The starting design is a 124-residue nanobody modelled against a DUF469 family protein from Pseudomonas.

Target sequence: MLSSQIQELGFELNLGFKEDLSDEAIDAFLDAFLAEAMDANGLDYVGGDDFGLVCLANRGSVSEEQRATVEAWLKGRNELTTIEVSPLLDAWYPEKPINPAS

Starting nanobody: DVQLVESGGGLVQPGGSLRLSCAYSGSILYSPIFDWYRQAPGKERELVAGIMYNILSGADSTNYADSVKGRFTISRDSAKNTVYLQMNSLKPEDTAVYYCNARVGKNGKFEDYWGQGTQVTVSS

Predicted structure:
Amino acid sequence: MLSSQIQELGFELNLGFKEDLSDEAIDAFLDAFLAEAMDANGLDYVGGDDFGLVCLANRGSVSEEQRATVEAWLKGRNELTTIEVSPLLDAWYPEKPINPAS
Amino acid sequence: DVQLVESGGGLVQPGGSLRLSCAYSGSILYSPIFDWYRQAPGKERELVAGIMYNILSGADSTNYADSVKGRFTISRDSAKNTVYLQMNSLKPEDTAVYYCNARVGKNGKFEDYWGQGTQVTVSS
């Protein structure tokens, strides 16, 4: 939303996969991620296999609790060598300052 | 390399309509986040509209600057690798060079790609 009063928050993921994973193992991980980390937590995803934006499909912001849940889910997996989870940021324009809570 | 080419600009009278197209090509593994920006002479480039594809819902989310909301519509046709900006009820203050921007997930971040722009002039 580009309104000066309402900001939609999300967060970015940067994932590094183990070097020797097959394409099938990566696809299986992504299916699990979308079902268990995204859909089950009411979240949606924009982007690709190893880098993307976690957001709400509806208007609204991702919460810190949802971010923490996704981070914990990722850390419980064994397919990844690198897990980078950004702070909450403007889902549309990450360089914008976070508005004070209203 | 990702390339963006805008088209559809021109001269139109106040109250008229134009549809801008942004054709994209290159190695795009996933749906980019697309934005239209515009820049009038002597002014900073400003955001007009944005569109992103939500993988689970399968729906586009859109955003608009307040100055164009209700008059402009951003859309995309992935089969044609094209993003559109339908501009209705055009005003002289919409006169600007319009740029297409894509943010593509690469190298651990969303990287920006820009077109060269297309001129829109609203004048009697």

Numbering runs sequentially along each chain, with no antibody scheme. The nanobody's CDR2 lies along the target strand from Asp44 to Gly47 and reaches the helix bearing Leu34, Met38 and Asp39. CDR1 covers the target's Val46 to Asp49, while CDR3 rests on Phe51 to Leu53. Framework and CDR residues together meet the target's Trp92 and Tyr93.

All structures and binding effects here come from computation, not measurement. Each round mutates the current lead, the best design so far. Mutated positions always belong to the nanobody, and the residues they contact belong to the target.

## Round 1: L56Y

Leu56 in CDR2 lies against Leu34, Met38, Asp39 and Asp44, and its backbone hydrogen-bonds to Asp44. When binding is computed for L56Y, the result is a large loss relative to the starting design. Tyrosine hydrogen-bonds to Asp39 but gives up Met38 and Asp44, and the nanobody's Ile55 loses its backbone pairing with Tyr45. The ring is probably too bulky here.

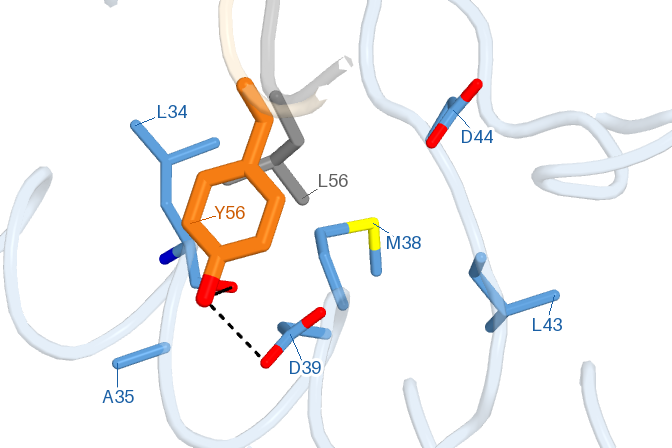
L56Y beside Leu34, Met38, Asp39 and Asp44, with the old side chain gray, the new one orange and target residues blue. Dashes in these pictures mark polar contacts in a single prediction; a bond that most other predictions lack is treated as absent in the text.

## Round 2: Y30L+S57N+G108A

Tyr30 covers Gly47 to Asp49 and hydrogen-bonds to Asp49, Ser57 hydrogen-bonds to Asp44, and Gly108 grazes Asn14 and Phe51. Carrying Y30L+S57N+G108A, the nanobody is predicted to bind about as well as the lead, which stays. The side-chain hydrogen bonds at 30 and 57 disappear, while the nanobody's Ser31 gains a backbone pairing with Gly47. Losses and gains may cancel.

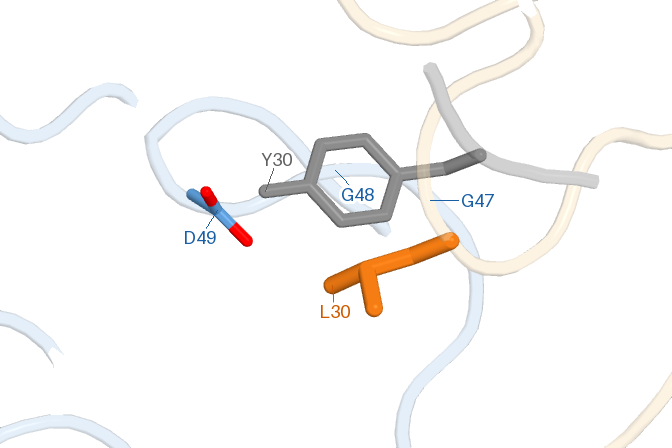
Y30L beside the target's Gly47, Gly48 and Asp49.

## Round 3: L56A

L56A shortens the leucine that spans Leu34, Met38, Asp39 and Asp44. Relative to the lead, it makes the nanobody a better predicted binder, and this variant becomes the current lead. Alanine retains Leu34 and Asp44. Nearby, Ile55 reaches Leu34, Ser31 pairs with Gly47, and Tyr30 hydrogen-bonds to Asp50. A small side chain plausibly lets the loops settle against the strand.

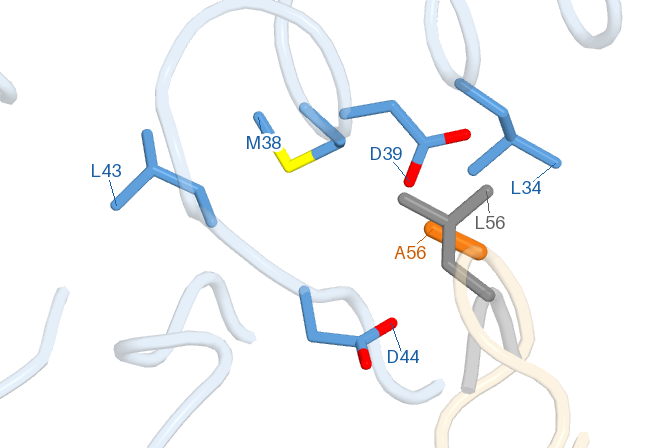
L56A with the target's Leu34, Met38, Asp39 and Asp44.

## Round 4: S31R+A56L+F110K

Ser31 hydrogen-bonds to the Gly47 backbone, Ala56 touches Leu34 and Asp44, and Phe110 lies on Phe51 and Leu53. Modelling S31R+A56L+F110K gives a large loss in binding against the lead. No reliable bound arrangement emerges. Restoring leucine undoes the previous gain, and lysine seems ill suited to a hydrophobic patch, but the effects cannot be separated.

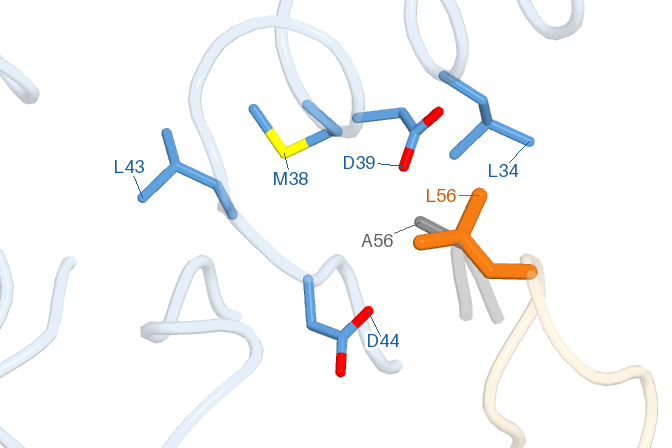
A56L near the target's Leu34, Met38 and Asp44.

## Round 5: Y30W+I55V+F110K

Tyr30 hydrogen-bonds to Asp49 and Asp50, Ile55 nestles against Leu34 and Tyr45, and Phe110 covers Phe51 and Leu53. With Y30W+I55V+F110K, predicted binding is severely impaired. The nanobody cannot be placed with confidence. F110K is shared with the previous round, making it a suspect, although the lost tyrosine hydroxyl or shorter valine could also matter.

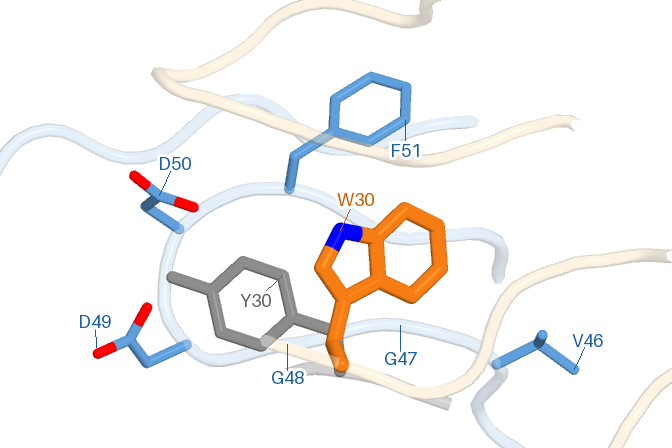
Y30W beside the target's Gly47, Gly48, Asp49 and Asp50.

## Round 6: I33F+M52I+I55L

Ile33 touches Val46, Met52 spans Val46, Leu53 and Trp92, and Ile55 meets Leu34 and Tyr45. Relative to the lead, I33F+M52I+I55L makes a far poorer predicted binder. Phe33 picks up Leu53 as Ile52 loses it, Leu55 keeps its partners, and Tyr30 releases Asp50. These modest shifts do not explain so large a drop.

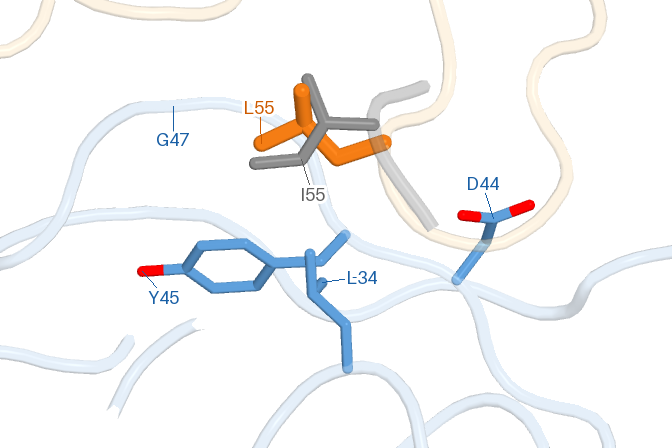
I55L with the target's Leu34, Asp44 and Tyr45.

## Round 7: S31N+Y53L+R103W

Ser31 bonds to Gly47, Tyr53 skims Tyr45 and Val46, and Arg103 hydrogen-bonds to the Trp92 backbone. For S31N+Y53L+R103W, the computed result is a large loss in binding. The complex is too uncertain to interpret. A rigid tryptophan may be unable to replace arginine's long reach, but no mutation is isolated.

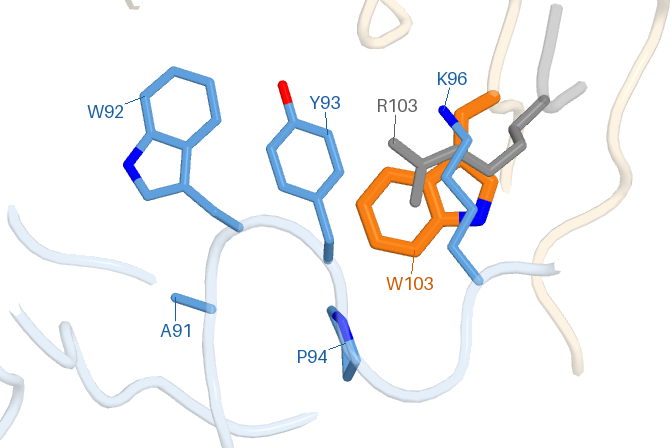
R103W near the target's Trp92, Tyr93 and Pro94.

## Round 8: G108T

In the current lead, the backbone of Gly108 in CDR3 hydrogen-bonds to Asn14. Carrying G108T, the nanobody is impaired in predicted binding. Threonine touches Asn14 without that bond, and Ser31 loses its pairing with Gly47. A branched side chain may restrict a loop shape that glycine adopts easily.

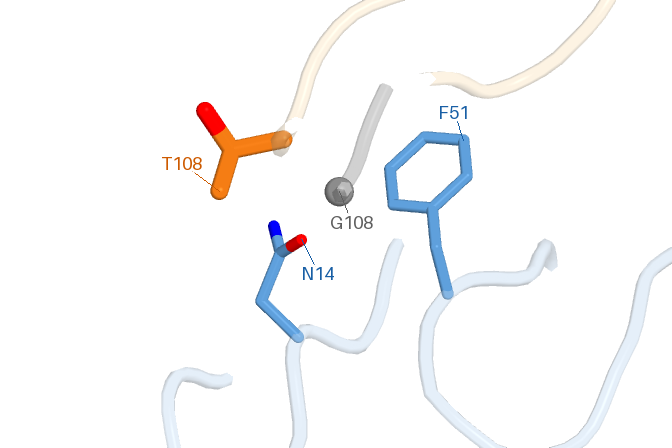
G108T beside the target's Asn14 and Phe51.

## Round 9: I51A

Ile51 in CDR2 makes only marginal contact with Trp92. I51A is predicted to make the nanobody a much poorer binder than the lead. The marginal contact remains, but hydrogen bonds from Tyr30 to Asp50 and Gly108 to Asn14 vanish. This isoleucine commonly faces a nanobody's core, so it may support the binding loops from behind.

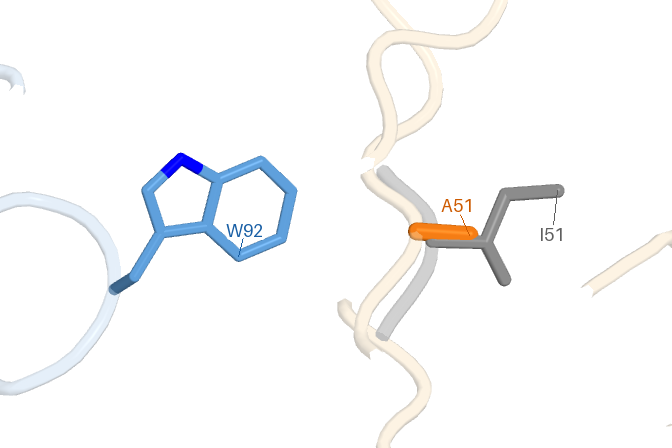
I51A near the target's Trp92.

## Round 10: K109I

Lys109 only brushes Phe51. When K109I is modelled, binding shows a loss relative to the lead. Isoleucine gets no better hold on Phe51, and the pairing of Ser31 with Gly47 is lost. Removing a positive charge near an acidic target may contribute, though the local contacts offer no explanation.

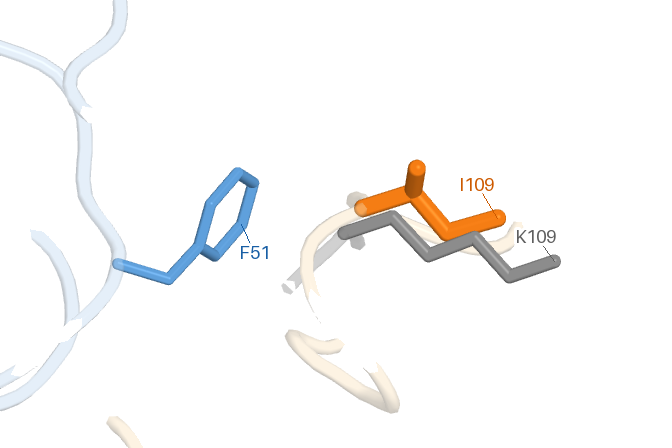
K109I near the target's Phe51.

## Round 11: Y30R

Tyr30 lies over Gly47 and Gly48 and hydrogen-bonds to Asp49 and Asp50. Carrying Y30R, the nanobody is expected to bind far less well than the lead. No dependable complex is found. Arginine might seem a match for aspartates, but a largely nonpolar side chain probably fits the glycines better, consistent with leucine being tolerated in round 2.

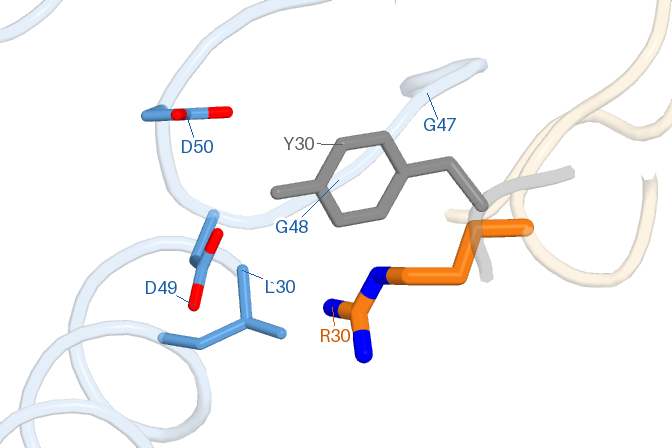
Y30R laid onto the earlier design's pose, near the target's Gly47 to Asp50.

## Round 12: S57N

Ser57 hydrogen-bonds to Asp44 through both backbone and side chain. Relative to the lead, S57N makes a far poorer predicted binder. Asparagine preserves this bonding, but Ala56 leaves Leu34 and Gly108 releases Asn14, perhaps because the larger residue nudges the loop. The same mutation appeared without net cost in round 2, alongside other mutations and Leu56, so context seems to matter.

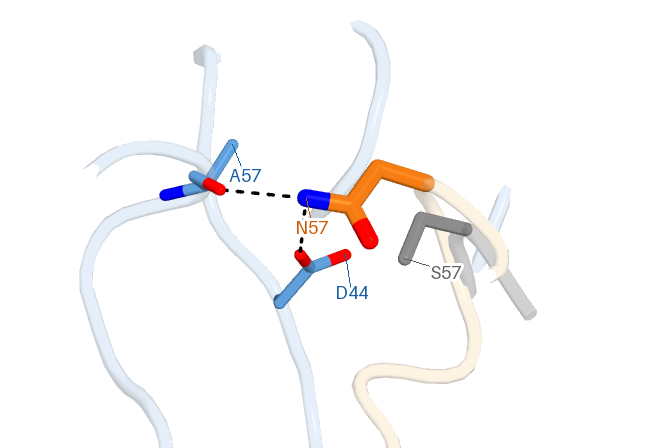
S57N beside the target's Asp44 and Ala57.

## Round 13: A56R

Ala56 sits against Leu34 and Asp44, close to Asp39. Binding computed for A56R shows a large loss against the lead, and no trustworthy placement emerges. Alanine has now outperformed leucine and arginine, while tyrosine fell below leucine. Limited room probably outweighs any attraction to the nearby acids.

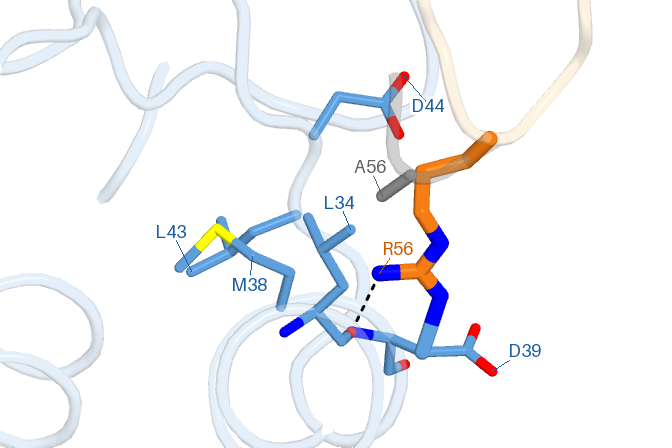
A56R near the target's Leu34, Asp39 and Asp44.

## Round 14: N54T+I55A+F110Y

Asn54 touches Asp44, Ile55 meets Leu34 and Tyr45, and Phe110 rests on Phe51 and Leu53. With N54T+I55A+F110Y, modelled binding is greatly impaired. The binding mode is left unresolved. Alanine removes hydrophobic bulk and tyrosine brings a hydroxyl to a nonpolar patch, but any of the three mutations could be responsible.

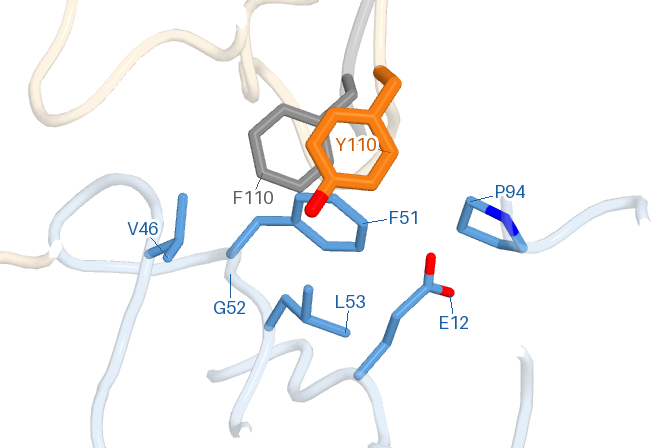
F110Y with the target's Val46, Phe51 and Leu53.

## Round 15: F110E

F110E changes only the ring that covers Phe51 and Leu53. It makes the nanobody a far poorer predicted binder than the lead, with no credible docked structure. Glutamate likely sacrifices hydrophobic contact while bringing negative charge near the target's Glu12.

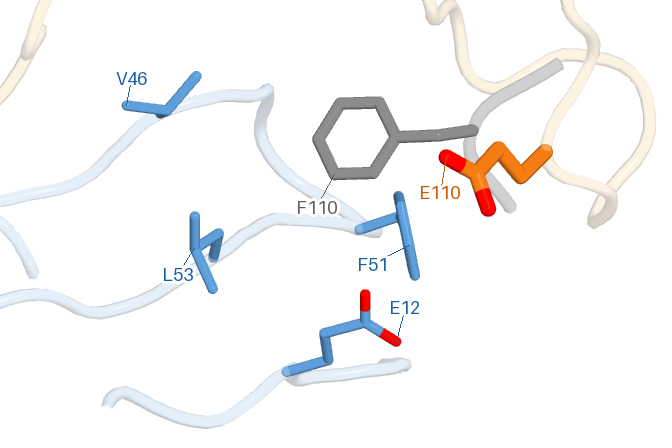
F110E laid onto the earlier design's pose, near the target's Glu12, Phe51 and Leu53.

## Round 16: F110P

F110P replaces the same ring over Phe51 and Leu53 with proline. The computed outcome is a large loss in binding, again without a well-defined complex. Proline is uncharged, so charge alone cannot explain this position's sensitivity. The aromatic surface probably matters, and proline may also distort CDR3.

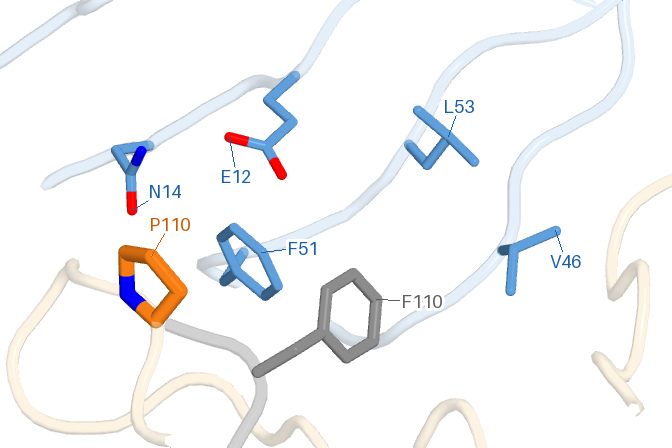
F110P near the target's Val46, Phe51 and Leu53.

## Round 17: N54L

Asn54 lies against Asp44 without hydrogen-bonding to it. Carrying N54L, the nanobody is improved in predicted binding and becomes the current lead. Leucine keeps Asp44 and adds Cys55, while Phe110 reaches Gly47, although Tyr30 loses Gly47 and Asp50. A similarly sized nonpolar residue plausibly suits a spot where the amide had no bonding partner on the target.

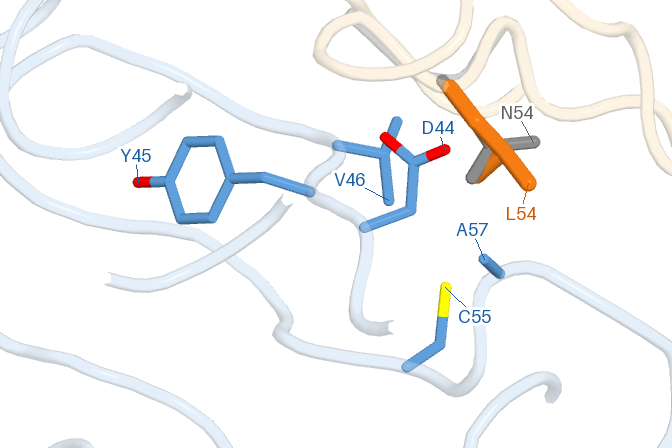
N54L with the target's Asp44, Val46, Cys55 and Ala57.

## Round 18: S31L+D35E+G108S

Ser31 touches Val46 and pairs with Gly47, Asp35 hydrogen-bonds to Tyr93, and Gly108 now just skirts Asn14 and Phe51. Relative to the lead, S31L+D35E+G108S makes a poorer predicted binder. The nanobody shifts on the target. Ser108 hydrogen-bonds to Asn14, but the bonds from positions 31 and 35 are gone, and their loss may outweigh the addition.

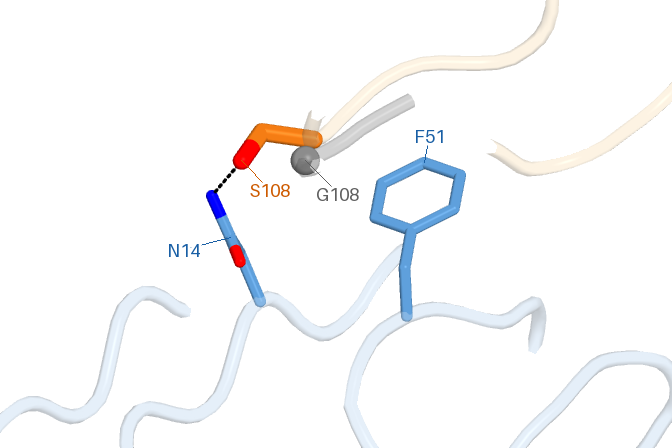
G108S beside the target's Asn14 and Phe51.

## Round 19: P32A+M52R+Y53F

Pro32 grazes Val46, Met52 spans Val46, Leu53 and Trp92, and Tyr53 skims Tyr45 and Val46. Binding computed for P32A+M52R+Y53F shows a gain over the lead, and all three mutations are kept. Arg52 lies along Val46, Cys55 and Trp92 and hydrogen-bonds to the Ala91 backbone, while Ala32 and Phe53 remain peripheral. Arginine's nonpolar stem and polar tip offer a plausible explanation, but its contribution is not isolated.

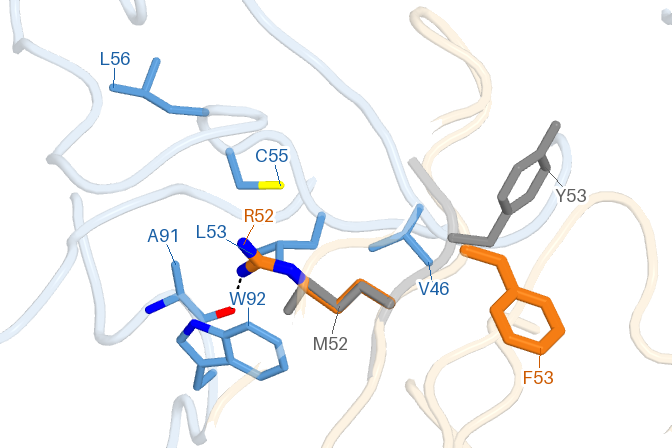
M52R and Y53F with the target's Val46, Cys55, Ala91 and Trp92.

## The resulting design

The best design overall carries P32A+M52R+Y53F+N54L+L56A. It is predicted to bind far better than the start, with a confidently modelled interface.

Final nanobody: DVQLVESGGGLVQPGGSLRLSCAYSGSILYSAIFDWYRQAPGKERELVAGIRFLIASGADSTNYADSVKGRFTISRDSAKNTVYLQMNSLKPEDTAVYYCNARVGKNGKFEDYWGQGTQVTVSS

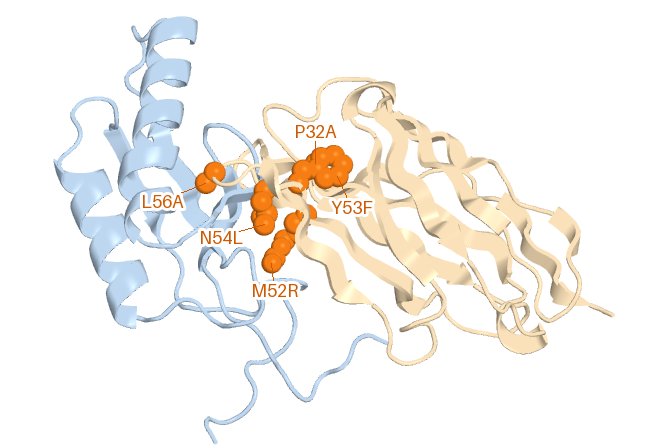
The whole final complex, with the target pale blue, the nanobody pale orange and side chains that differ from the start as orange spheres.

The predictions favor a binder that grips the target's Asp44 to Gly47 strand, with backbone pairing from Ile55 to Tyr45 and from Ser31 to Gly47. In CDR2 they favor leucine at 54, a small alanine at 56 beside the helix, and serine at 57 bonding to Asp44. Arginine at 52, tested only with Ala32 and Phe53, combines nonpolar contact with a bond to Ala91.

Around that strand, the models favor Phe110 on the hydrophobic Phe51 and Leu53 patch, and Tyr30 over Gly48 and Asp49. The nanobody's Asp35 and Arg103 supply hydrogen bonds to Tyr93 and Trp92. Ile51, Gly108 and Lys109 appear worth keeping despite little direct contact.

The predictions disfavor bulk at 56, asparagine at 57 beside Ala56, charge or proline at 110, and arginine at 30 or 56. Even on this acidic target, nearby aspartates are not reason enough to add positive charge.